# Engineering a nanobody against phosphohistidine phosphatase SixA

The target was phosphohistidine phosphatase SixA from Actinomycetaceae.

Target sequence: MSQCTLILVRHSDPEYFALSDHSRPLTDLGLRRAHELGIKLQAEVGDIELGVSSTAVRAWQTFDEIAKNLPMRTTYKDRSIYDAGAESLIETINSLPGESALIVGHQPTIGHVGYLIGDDSAKADLGTGVGKATALIIQSEGSFADFRPGANLPVRIVTVPRML

Starting nanobody, numbered sequentially rather than by an antibody scheme: QVQLQESGGGLVQAGGSLRLSCTTSGRIDDRYTISWFRQAPGEEREFVGAIILIVNRTDYADSVKGRFTISRDNAKNTFYLQMNSLKTEDTAVYYCAALLNGLETEPEEYQYWGQGTQVTVSS

This is the structural model for those sequences.
Amino acid sequence: MSQCTLILVRHSDPEYFALSDHSRPLTDLGLRRAHELGIKLQAEVGDIELGVSSTAVRAWQTFDEIAKNLPMRTTYKDRSIYDAGAESLIETINSLPGESALIVGHQPTIGHVGYLIGDDSAKADLGTGVGKATALIIQSEGSFADFRPGANLPVRIVTVPRML
Amino acid sequence: QVQLQESGGGLVQAGGSLRLSCTTSGRIDDRYTISWFRQAPGEEREFVGAIILIVNRTDYADSVKGRFTISRDNAKNTFYLQMNSLKTEDTAVYYCAALLNGLETEPEEYQYWGQGTQVTVSS
């Protein structure tokens, strides 16, 4: 069965201090969690056509670690994701080409989008937010235009624990 | 090396329209984003809009959304900024710029710039 796959990722663990919020990099733990997330995602969904990340350093580093184990055919950075609210991120999603995409972004927007698109079970799971190094996998039988508020789609949540 | 040159600026009355052109030095790699910025006297350059060639998507600053449109003419290696419903606040020097592999809205992130074209909107 042909499916359109959307993966929404909240970036992994950042450092507490940096010259600016945009430049805050991942910690060593954050890099390891992002790497492991890529392994899990490859097992769940296979290869991805399109990968896009917020331009924030912590987001792009998360993206780079995921890409080491999750092949993505076309990749780019998009500053609009750094600034996005839920409505604007949904507009970006609805305009995407192809049948599979991964987006690395930020809370609260990642969780809010998942909540708006998700079914009742997803809404219950996402009501308290989305942790770092966590992916939401949402699939539709149509296109990226289907990922809209009220779509009531199942949401699978993949996360990497901080561990000890 | 990417070379860019703007043209089409001029004087126009408020409510009017104007189309700017950005001509590239040859076929530009689709990994580039072509962006328009503008600068009014005494102010910093501000993002106006962009076309992200990788996904053929346009994005616009809130202040121009719905009034300005970016398009491409592959036959001439030219990008257009169509400006409609112009306001006196749109008076500025307009620049096109290019960035590899994505969209940034801060001008310091851009390596390649045109020389600018003046747009003056009179009341």
């Amino acid at each position: 069965m042909s499916q359109c796959t959307l993966i929404l990722v909240r970036h992994s663990d950042p450092e507490y201090f940096a010259l600016s919020d945009h430049s805050r990099p991942l910690t060593d733990l954050g890099l390891r969690r992002a790497h492991e997330l890529g392994i899990k995602l490859q097992a769940e969904v296979g290869d991805i056509e399109l990968g896009v990340s917020s331009t924030a350093v912590r987001a792009w580093q998360t993206f780079d670690e995921i890409a080491k184990n999750l092949p993505m055919r076309t990749t780019y950075k998009d500053r609009s994701i750094y600034d996005a609210g839920a409505e604007s991120l949904i507009e970006t999603i609805n305009s995407l080409p192809g049948e599979s995409a991964l987006i690395v972004g930020h809370q609260p927007t990642i969780g809010h989008v998942g909540y708006l698109i998700g079914d009742d079970s997803a809404k219950a799971d996402l009501g308290t937010g989305v942790g770092k190094a966590t992916a939401l996998i949402i699939q539709s039988e149509g296109s990226f235009a289907d990922f809209r508020p009220g779509a009531n789609l199942p949401v699978r949540i993949v996360t990497v624990p901080r561990m000890l | 090396q990417v070379q860019l040159q703007e043209s089409g600026g001029g004087l126009v009355q408020a409510g009017g329209s104007l189309r700017l052109s950005c001509t590239t030095s040859g076929r530009i790699d689709d990994r580039y984003t072509i962006s328009w910025f503008r600068q009014a006297p005494g102010e910093e350059r501000e993002f106006v809009g962009a076309i992200i060639l990788i996904v053929n998507r346009t994005d616009y600053a809130d202040s121009v959304k719905g009034r300005f449109t970016i398009s491409r003419d592959n036959a001439k290696n030219t990008f257009y900024l169509q400006m409609n419903s112009l306001k006196t606040e749109d008076t500025a020097v307009y620049y096109c710029a290019a960035l590899l592999n994505g969209l940034e809205t801060e001008p310091e992130e851009y390596q390649y710039w045109g020389q600018g074209t003046q747009v003056t909107v009179s009341s």

Nothing was measured in the laboratory; all structures and effects on binding were computed predictions.

## Variant 1: I52V

I52V shortened a CDR2 side chain that rested against Y76, on a strand of the target. Where this substitution was made, the binder's predicted affinity fell. The complex could not be modelled reliably, so poorer packing against Y76 was only a possible explanation. The starting design remained the template.

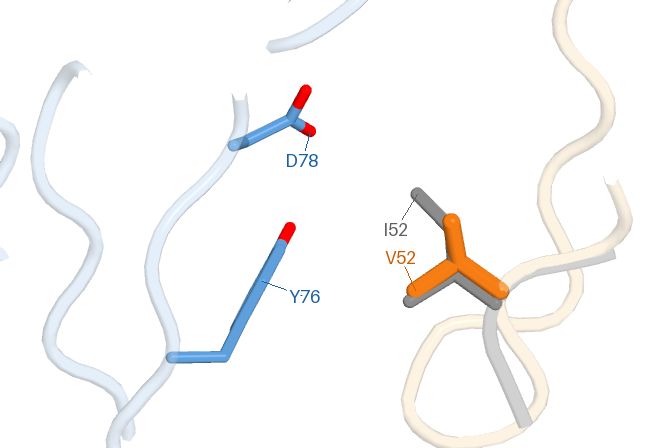
I52V near target Y76 and D78, with the old side chain in gray, the new one in orange and target residues in blue. Throughout, dashed lines are the polar contacts of just the one model drawn; only those that persist from model to model count as bonds in the text.

## Variant 2: L103N

L103N replaced a CDR3 leucine that lay against target D78 and formed backbone-to-backbone hydrogen bonds with K77 and R79. The takeaway was that predicted binding improved. Asparagine kept these contacts and added a hydrogen bond to D78, suggesting that an amide suited the carboxylate better than a hydrocarbon did. Elsewhere, binder V55 lost contact with target L50, and binder D59 came near the like-charged D78. This variant became the template.

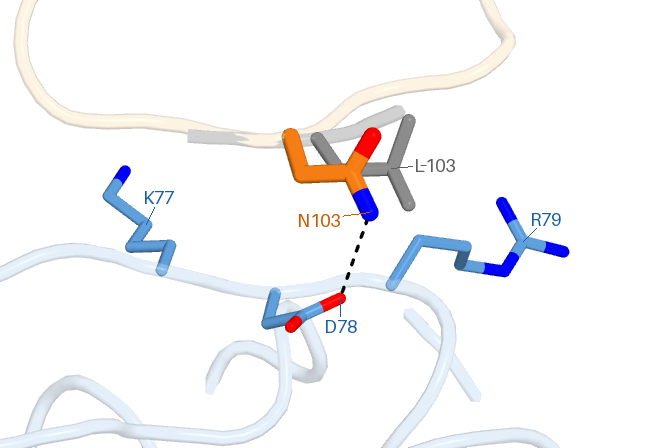
L103N beside target K77, D78 and R79.

## Variant 3: E104D

E104D removed a methylene from a CDR3 glutamate that touched T55, in a target loop. With this substitution, the modelled association seemed to improve greatly. The aspartate left T55, settled against R79 in a target helix and formed a salt bridge with it. The shorter side chain probably placed the same charge where it could pair with the arginine. E104D joined L103N in the template.

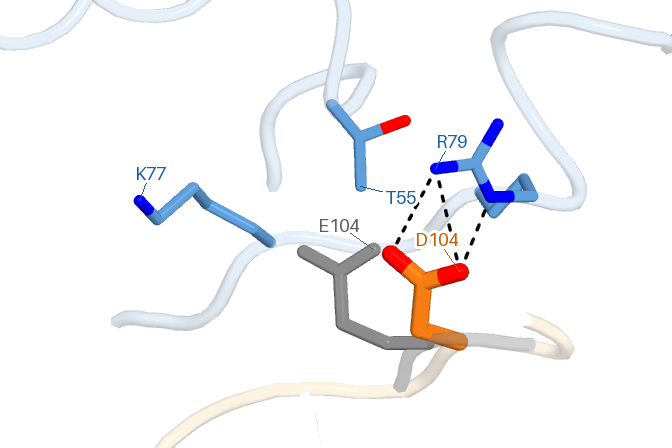
E104D with target T55, K77 and R79.

## Variant 4: D59I

D59I put a hydrophobic residue in place of the CDR2 aspartate lying close to target D78. It was predicted to be highly unfavorable for binding. No dependable structure emerged to explain why. Removing an apparent charge repulsion was evidently no guarantee of a gain, and the template kept D59.

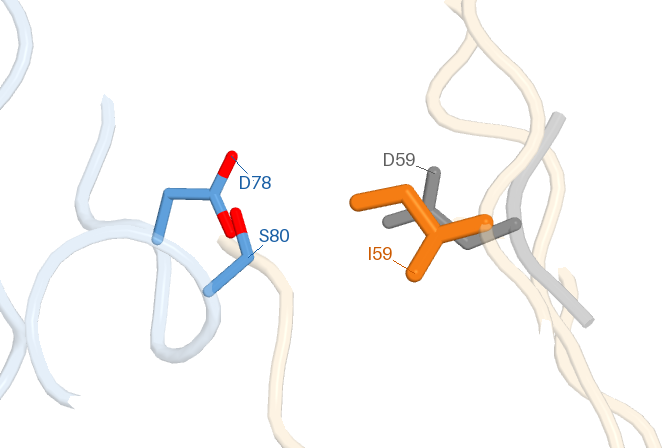
D59I near target D78 and S80.

## Variant 5: N103F

N103F exchanged the CDR3 amide that hydrogen-bonded to target D78 for an aromatic ring. Introducing it lowered the binder's computed affinity. The backbone bonds to target K77 and R79 survived, but the residue no longer contacted D78, and binder D59 was no longer near that aspartate. The ring's inability to replace the hydrogen bond was a likely cause. N103 stayed.

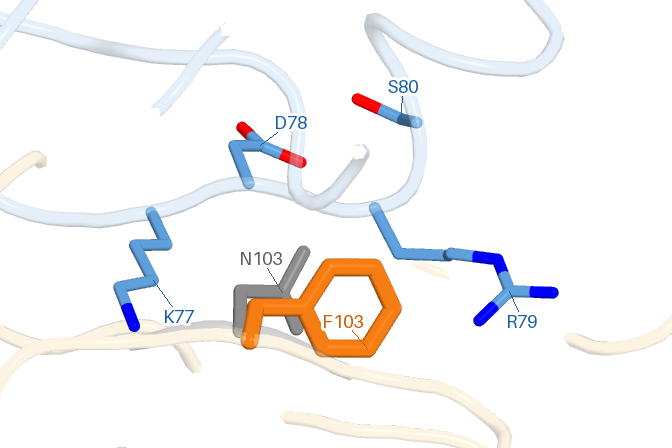
N103F with target K77, D78, R79 and S80.

## Variant 6: N101W

N101W enlarged a CDR3 residue whose backbone hydrogen-bonded to that of target K77. The prediction was that binding went sharply down. The binder could not be placed on the target with any certainty. An indole may have been too bulky where the main chains approached each other, and the template was left unchanged.

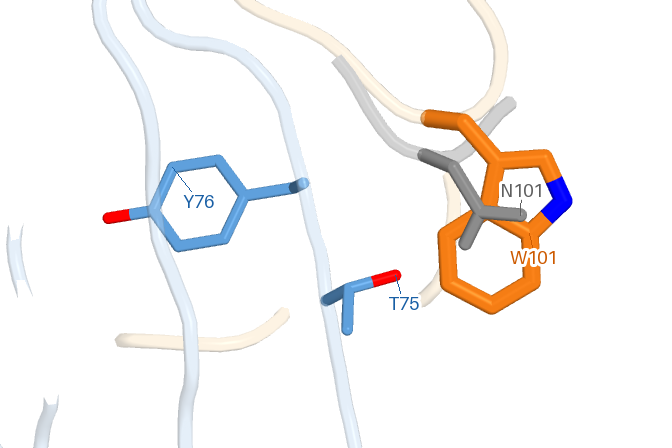
N101W near target T75 and Y76.

## Variant 7: D30R+E108R

D30R+E108R reversed charges in CDR1 and CDR3, at positions with no persistent target contact. Where these substitutions were made, predicted affinity climbed. Neither arginine engaged the target steadily, so contacts did not explain the gain. A longer-range electrostatic effect was possible, but neither substitution could be credited separately. Both entered the template.

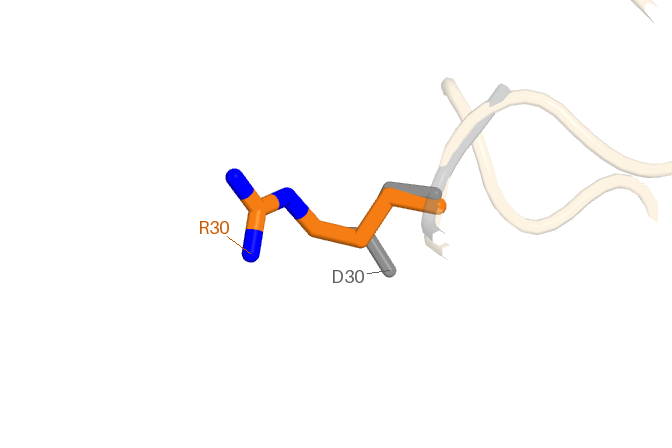
D30R, with no target residue close enough to be drawn.

## Variant 8: N103L

N103L restored the original leucine in place of the asparagine bonded to target D78. The upshot was that computed binding deteriorated greatly. Leucine still lay against D78 and kept the backbone bonds to target K77 and R79, but the hydrogen bond to D78 vanished, as did the proximity of binder D59. The reversal supported the inference from variant 2 that this bond mattered. The template retained N103.

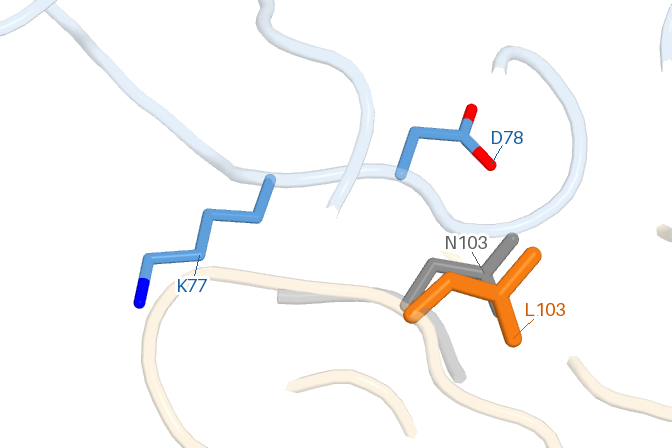
N103L beside target K77 and D78.

## Variant 9: R57K+E106D

R57K+E106D preserved the charge at both sites. In CDR2, R57 formed a salt bridge with target D78, while in CDR3, E106 only grazed target R79. With this pair, the modelled association seemed to deteriorate severely. K57 hydrogen-bonded to target T92 instead of pairing with D78, binder D59 left the vicinity of D78, and D106 remained marginal. The lost salt bridge was the likelier cause, although the substitutions were not separated. Neither was kept.

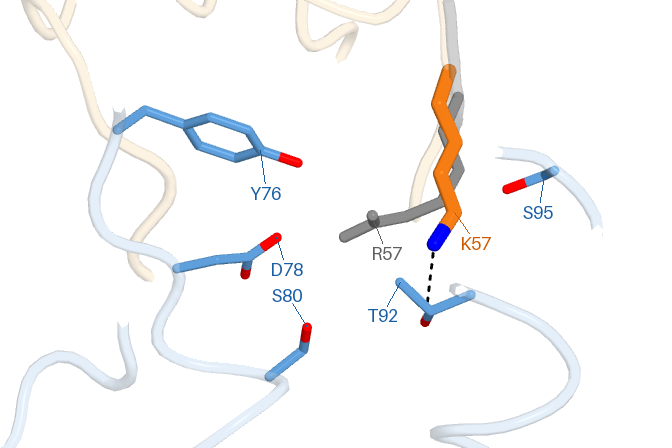
R57K among target Y76, D78, S80, T92 and S95.

## Variant 10: G102V

G102V added a branched side chain to a CDR3 glycine in faint contact with target Y76 and K77. It was predicted to be roughly neutral for binding. Valine leaned against K77, so the site apparently had room for it, but the added contact brought no clear benefit. The template kept glycine.

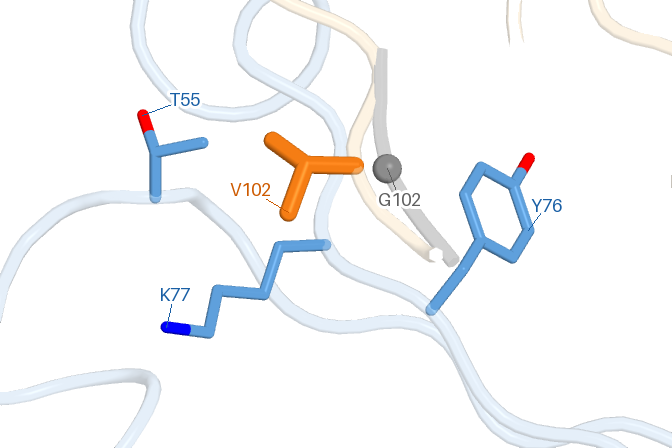
G102V with target T55, Y76 and K77.

## Variant 11: V55T

V55T swapped a methyl for a hydroxyl in a CDR2 residue nestled against target Y76 and P97. Introducing it greatly lowered the expected affinity. Threonine lost Y76 and merely brushed target S95, L96 and P97, while binder D59 no longer approached target D78. Because valine and threonine are similar in shape, polarity at a hydrophobic patch was the probable problem. V55 was retained.

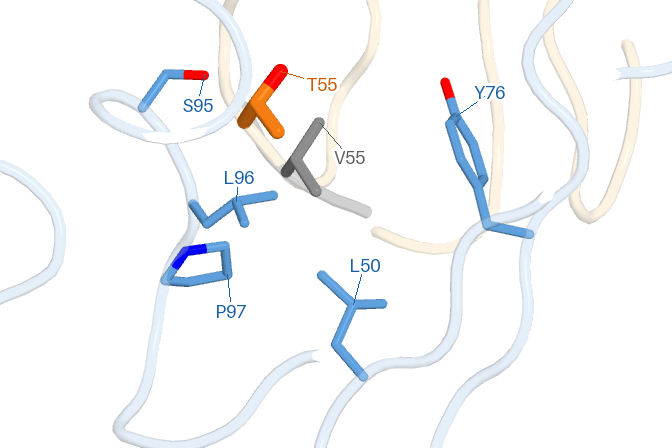
V55T among target L50, Y76, S95, L96 and P97.

## Variant 12: D104E

D104E lengthened the CDR3 aspartate that lay against target R79 and formed a salt bridge with it. The computed verdict was that binding went down. Glutamate returned to target T55 and gave up R79, reversing the change seen in variant 3. Side-chain length therefore appeared to decide whether the charges paired. D104 stayed in the template.

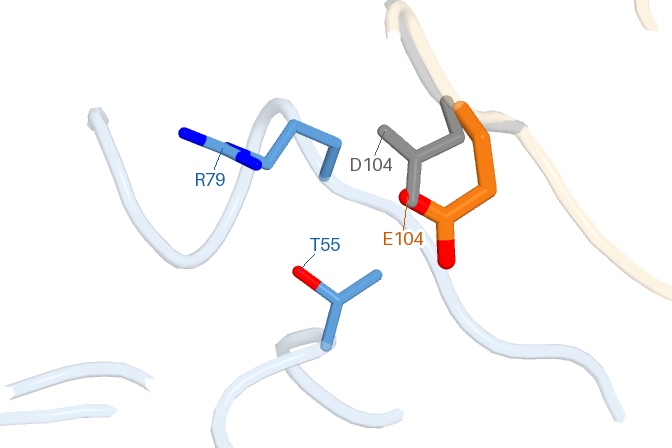
D104E with target T55 and R79.

## Variant 13: R57S

R57S replaced the CDR2 arginine paired with target D78 by a small, neutral residue. Where it was made, predicted affinity dropped steeply. Serine found no lasting partner on the target, and binder D59 was again no longer close to D78. This single substitution strengthened the inference that the arginine's salt bridge was important, and the template kept R57.

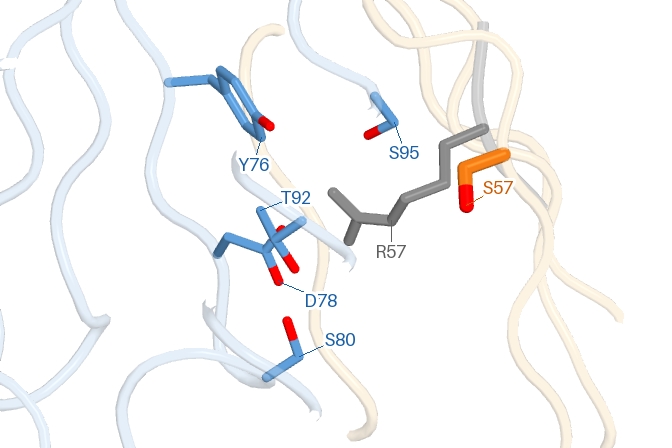
R57S among target Y76, D78, S80, T92 and S95.

## Variant 14: N103Y+T105Y

N103Y+T105Y placed tyrosines in CDR3, where N103 hydrogen-bonded to target D78 and T105 by now only skimmed target R79. The takeaway was that predicted binding deteriorated. Y103 kept the backbone bonds and touched D78 without hydrogen-bonding to it, while Y105 lay against target R79 and S80. Binder I52 regained contact with target Y76, and binder D59 lost its proximity to D78. The extra packing perhaps failed to repay the missing hydrogen bond, though the individual effects were unresolved. Neither tyrosine was adopted.

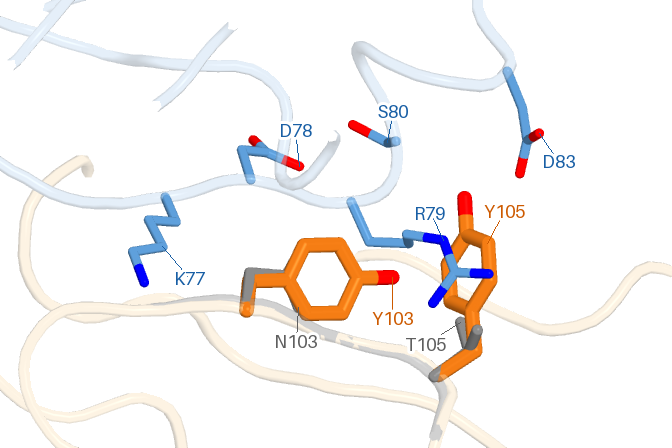
N103Y+T105Y with target K77, D78, R79, S80 and D83.

## Variant 15: I54H+N101S

I54H+N101S altered a CDR2 isoleucine resting on target Y76 and the CDR3 asparagine whose backbone bonded to target K77. The pair was predicted to be strongly unfavorable for binding. H54 contacted target L50 and T74 instead of Y76, whereas S101 kept its backbone bond and gained contact with Y76. Loss of the isoleucine's hydrophobic contact was a plausible cause, but the serine could also have contributed. The template was unchanged.

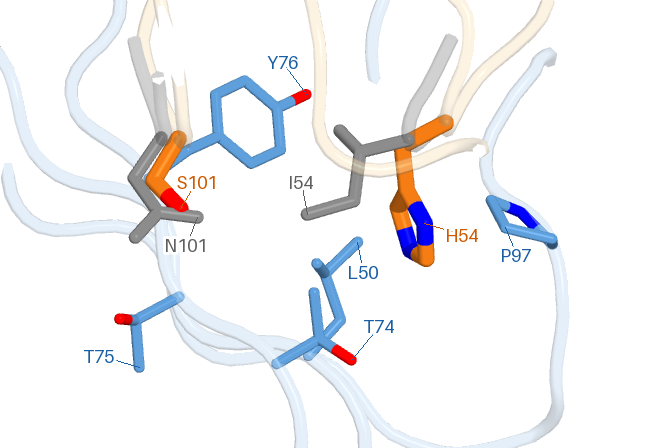
I54H+N101S near target L50, T74, T75, Y76 and P97.

## Variant 16: N103R+T105S

N103R+T105S changed the binder asparagine bonded to target D78 and the threonine at the fringe of target R79. Introducing them greatly lowered the computed affinity. R103 kept the backbone bonds, lay against target Y76 and D78, and formed a salt bridge with D78; S105 stayed peripheral. Binder R57, however, lost its own bridge to D78 and touched target S95. Binder N101 gained contact with Y76, and binder D59 was no longer near D78. The new arginine may have displaced a more useful interaction, although a cost from T105S could not be excluded. Both were discarded.

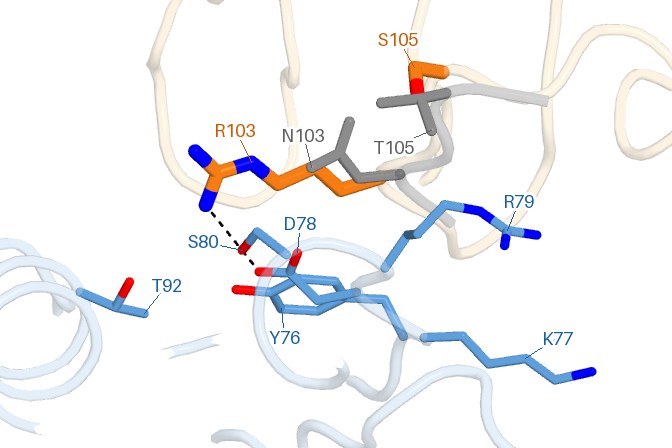
N103R+T105S among target Y76, K77, D78, R79, S80 and T92.

## Variant 17: I54W+R57L

I54W+R57L enlarged the CDR2 isoleucine touching target Y76 and removed the positive charge paired with target D78. The call was that predicted binding went far down. No trustworthy arrangement of the complex was obtained. Leucine cannot form a salt bridge, which fitted the earlier losses at position 57, but the tryptophan's share was unknown. The template stood.

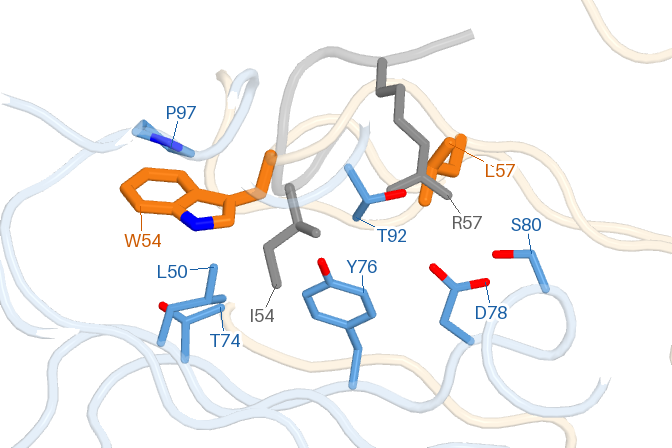
I54W+R57L with target residues including L50, Y76, D78 and P97.

## Variant 18: T105V

T105V replaced a hydroxyl with a methyl in the CDR3 threonine that scarcely reached target R79. With this substitution, the modelled association seemed to weaken greatly. Valine made the same glancing contact, so the interface offered no explanation. The hydroxyl may have supported the loop's shape or its solvation. T105 was retained.

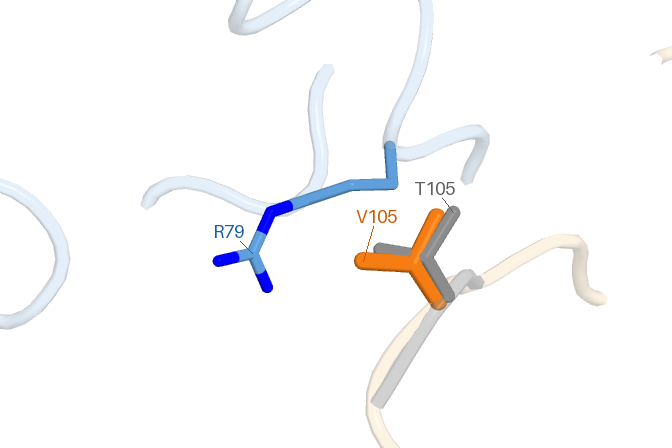
T105V beside target R79.

## The final design and what the target favors

The best design carried D30R+L103N+E104D+E108R. It was predicted to bind far better than the starting nanobody, and its interface was modelled with confidence.

Final sequence: QVQLQESGGGLVQAGGSLRLSCTTSGRIDRRYTISWFRQAPGEEREFVGAIILIVNRTDYADSVKGRFTISRDNAKNTFYLQMNSLKTEDTAVYYCAALLNGNDTEPREYQYWGQGTQVTVSS

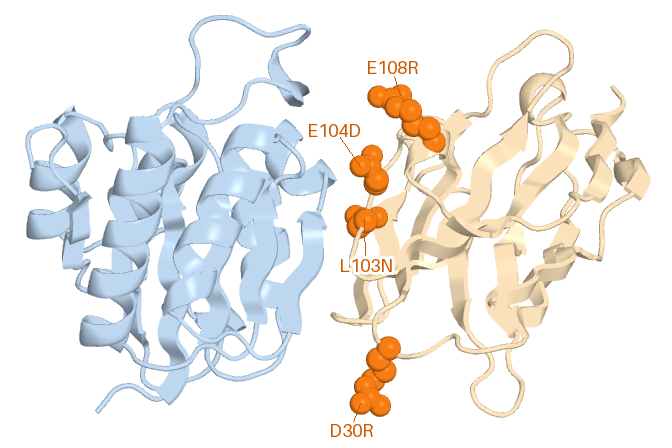
The whole final complex, with the target in pale blue, the binder in pale orange and side chains that differ from the start as orange spheres.

The predictions favored a binder centered on target Y76 through R79. In CDR2, this meant aliphatic side chains at positions 54 and 55, with isoleucine against target Y76 and valine against Y76 and P97, together with arginine at 57 to pair with target D78. In CDR3, the backbone at 101 bonded to target K77, and that at 103 to K77 and R79. Asparagine was preferred at 103, where it also hydrogen-bonded to D78, and aspartate at 104, where it paired with R79. Away from the interface, arginines at 30 and 108 were favored as a pair, for reasons the contacts did not reveal.

The predictions argued against tryptophan at binder position 101, leucine or phenylalanine at 103, and changes that took R57 away from target D78. They also cautioned against assuming that conservative substitutions were harmless, since I52V, V55T, D104E and T105V all reduced computed binding, whereas G102V was tolerated. Even D59, beside a like charge, and T105, at the edge of the interface, were predicted to serve better than their hydrophobic replacements.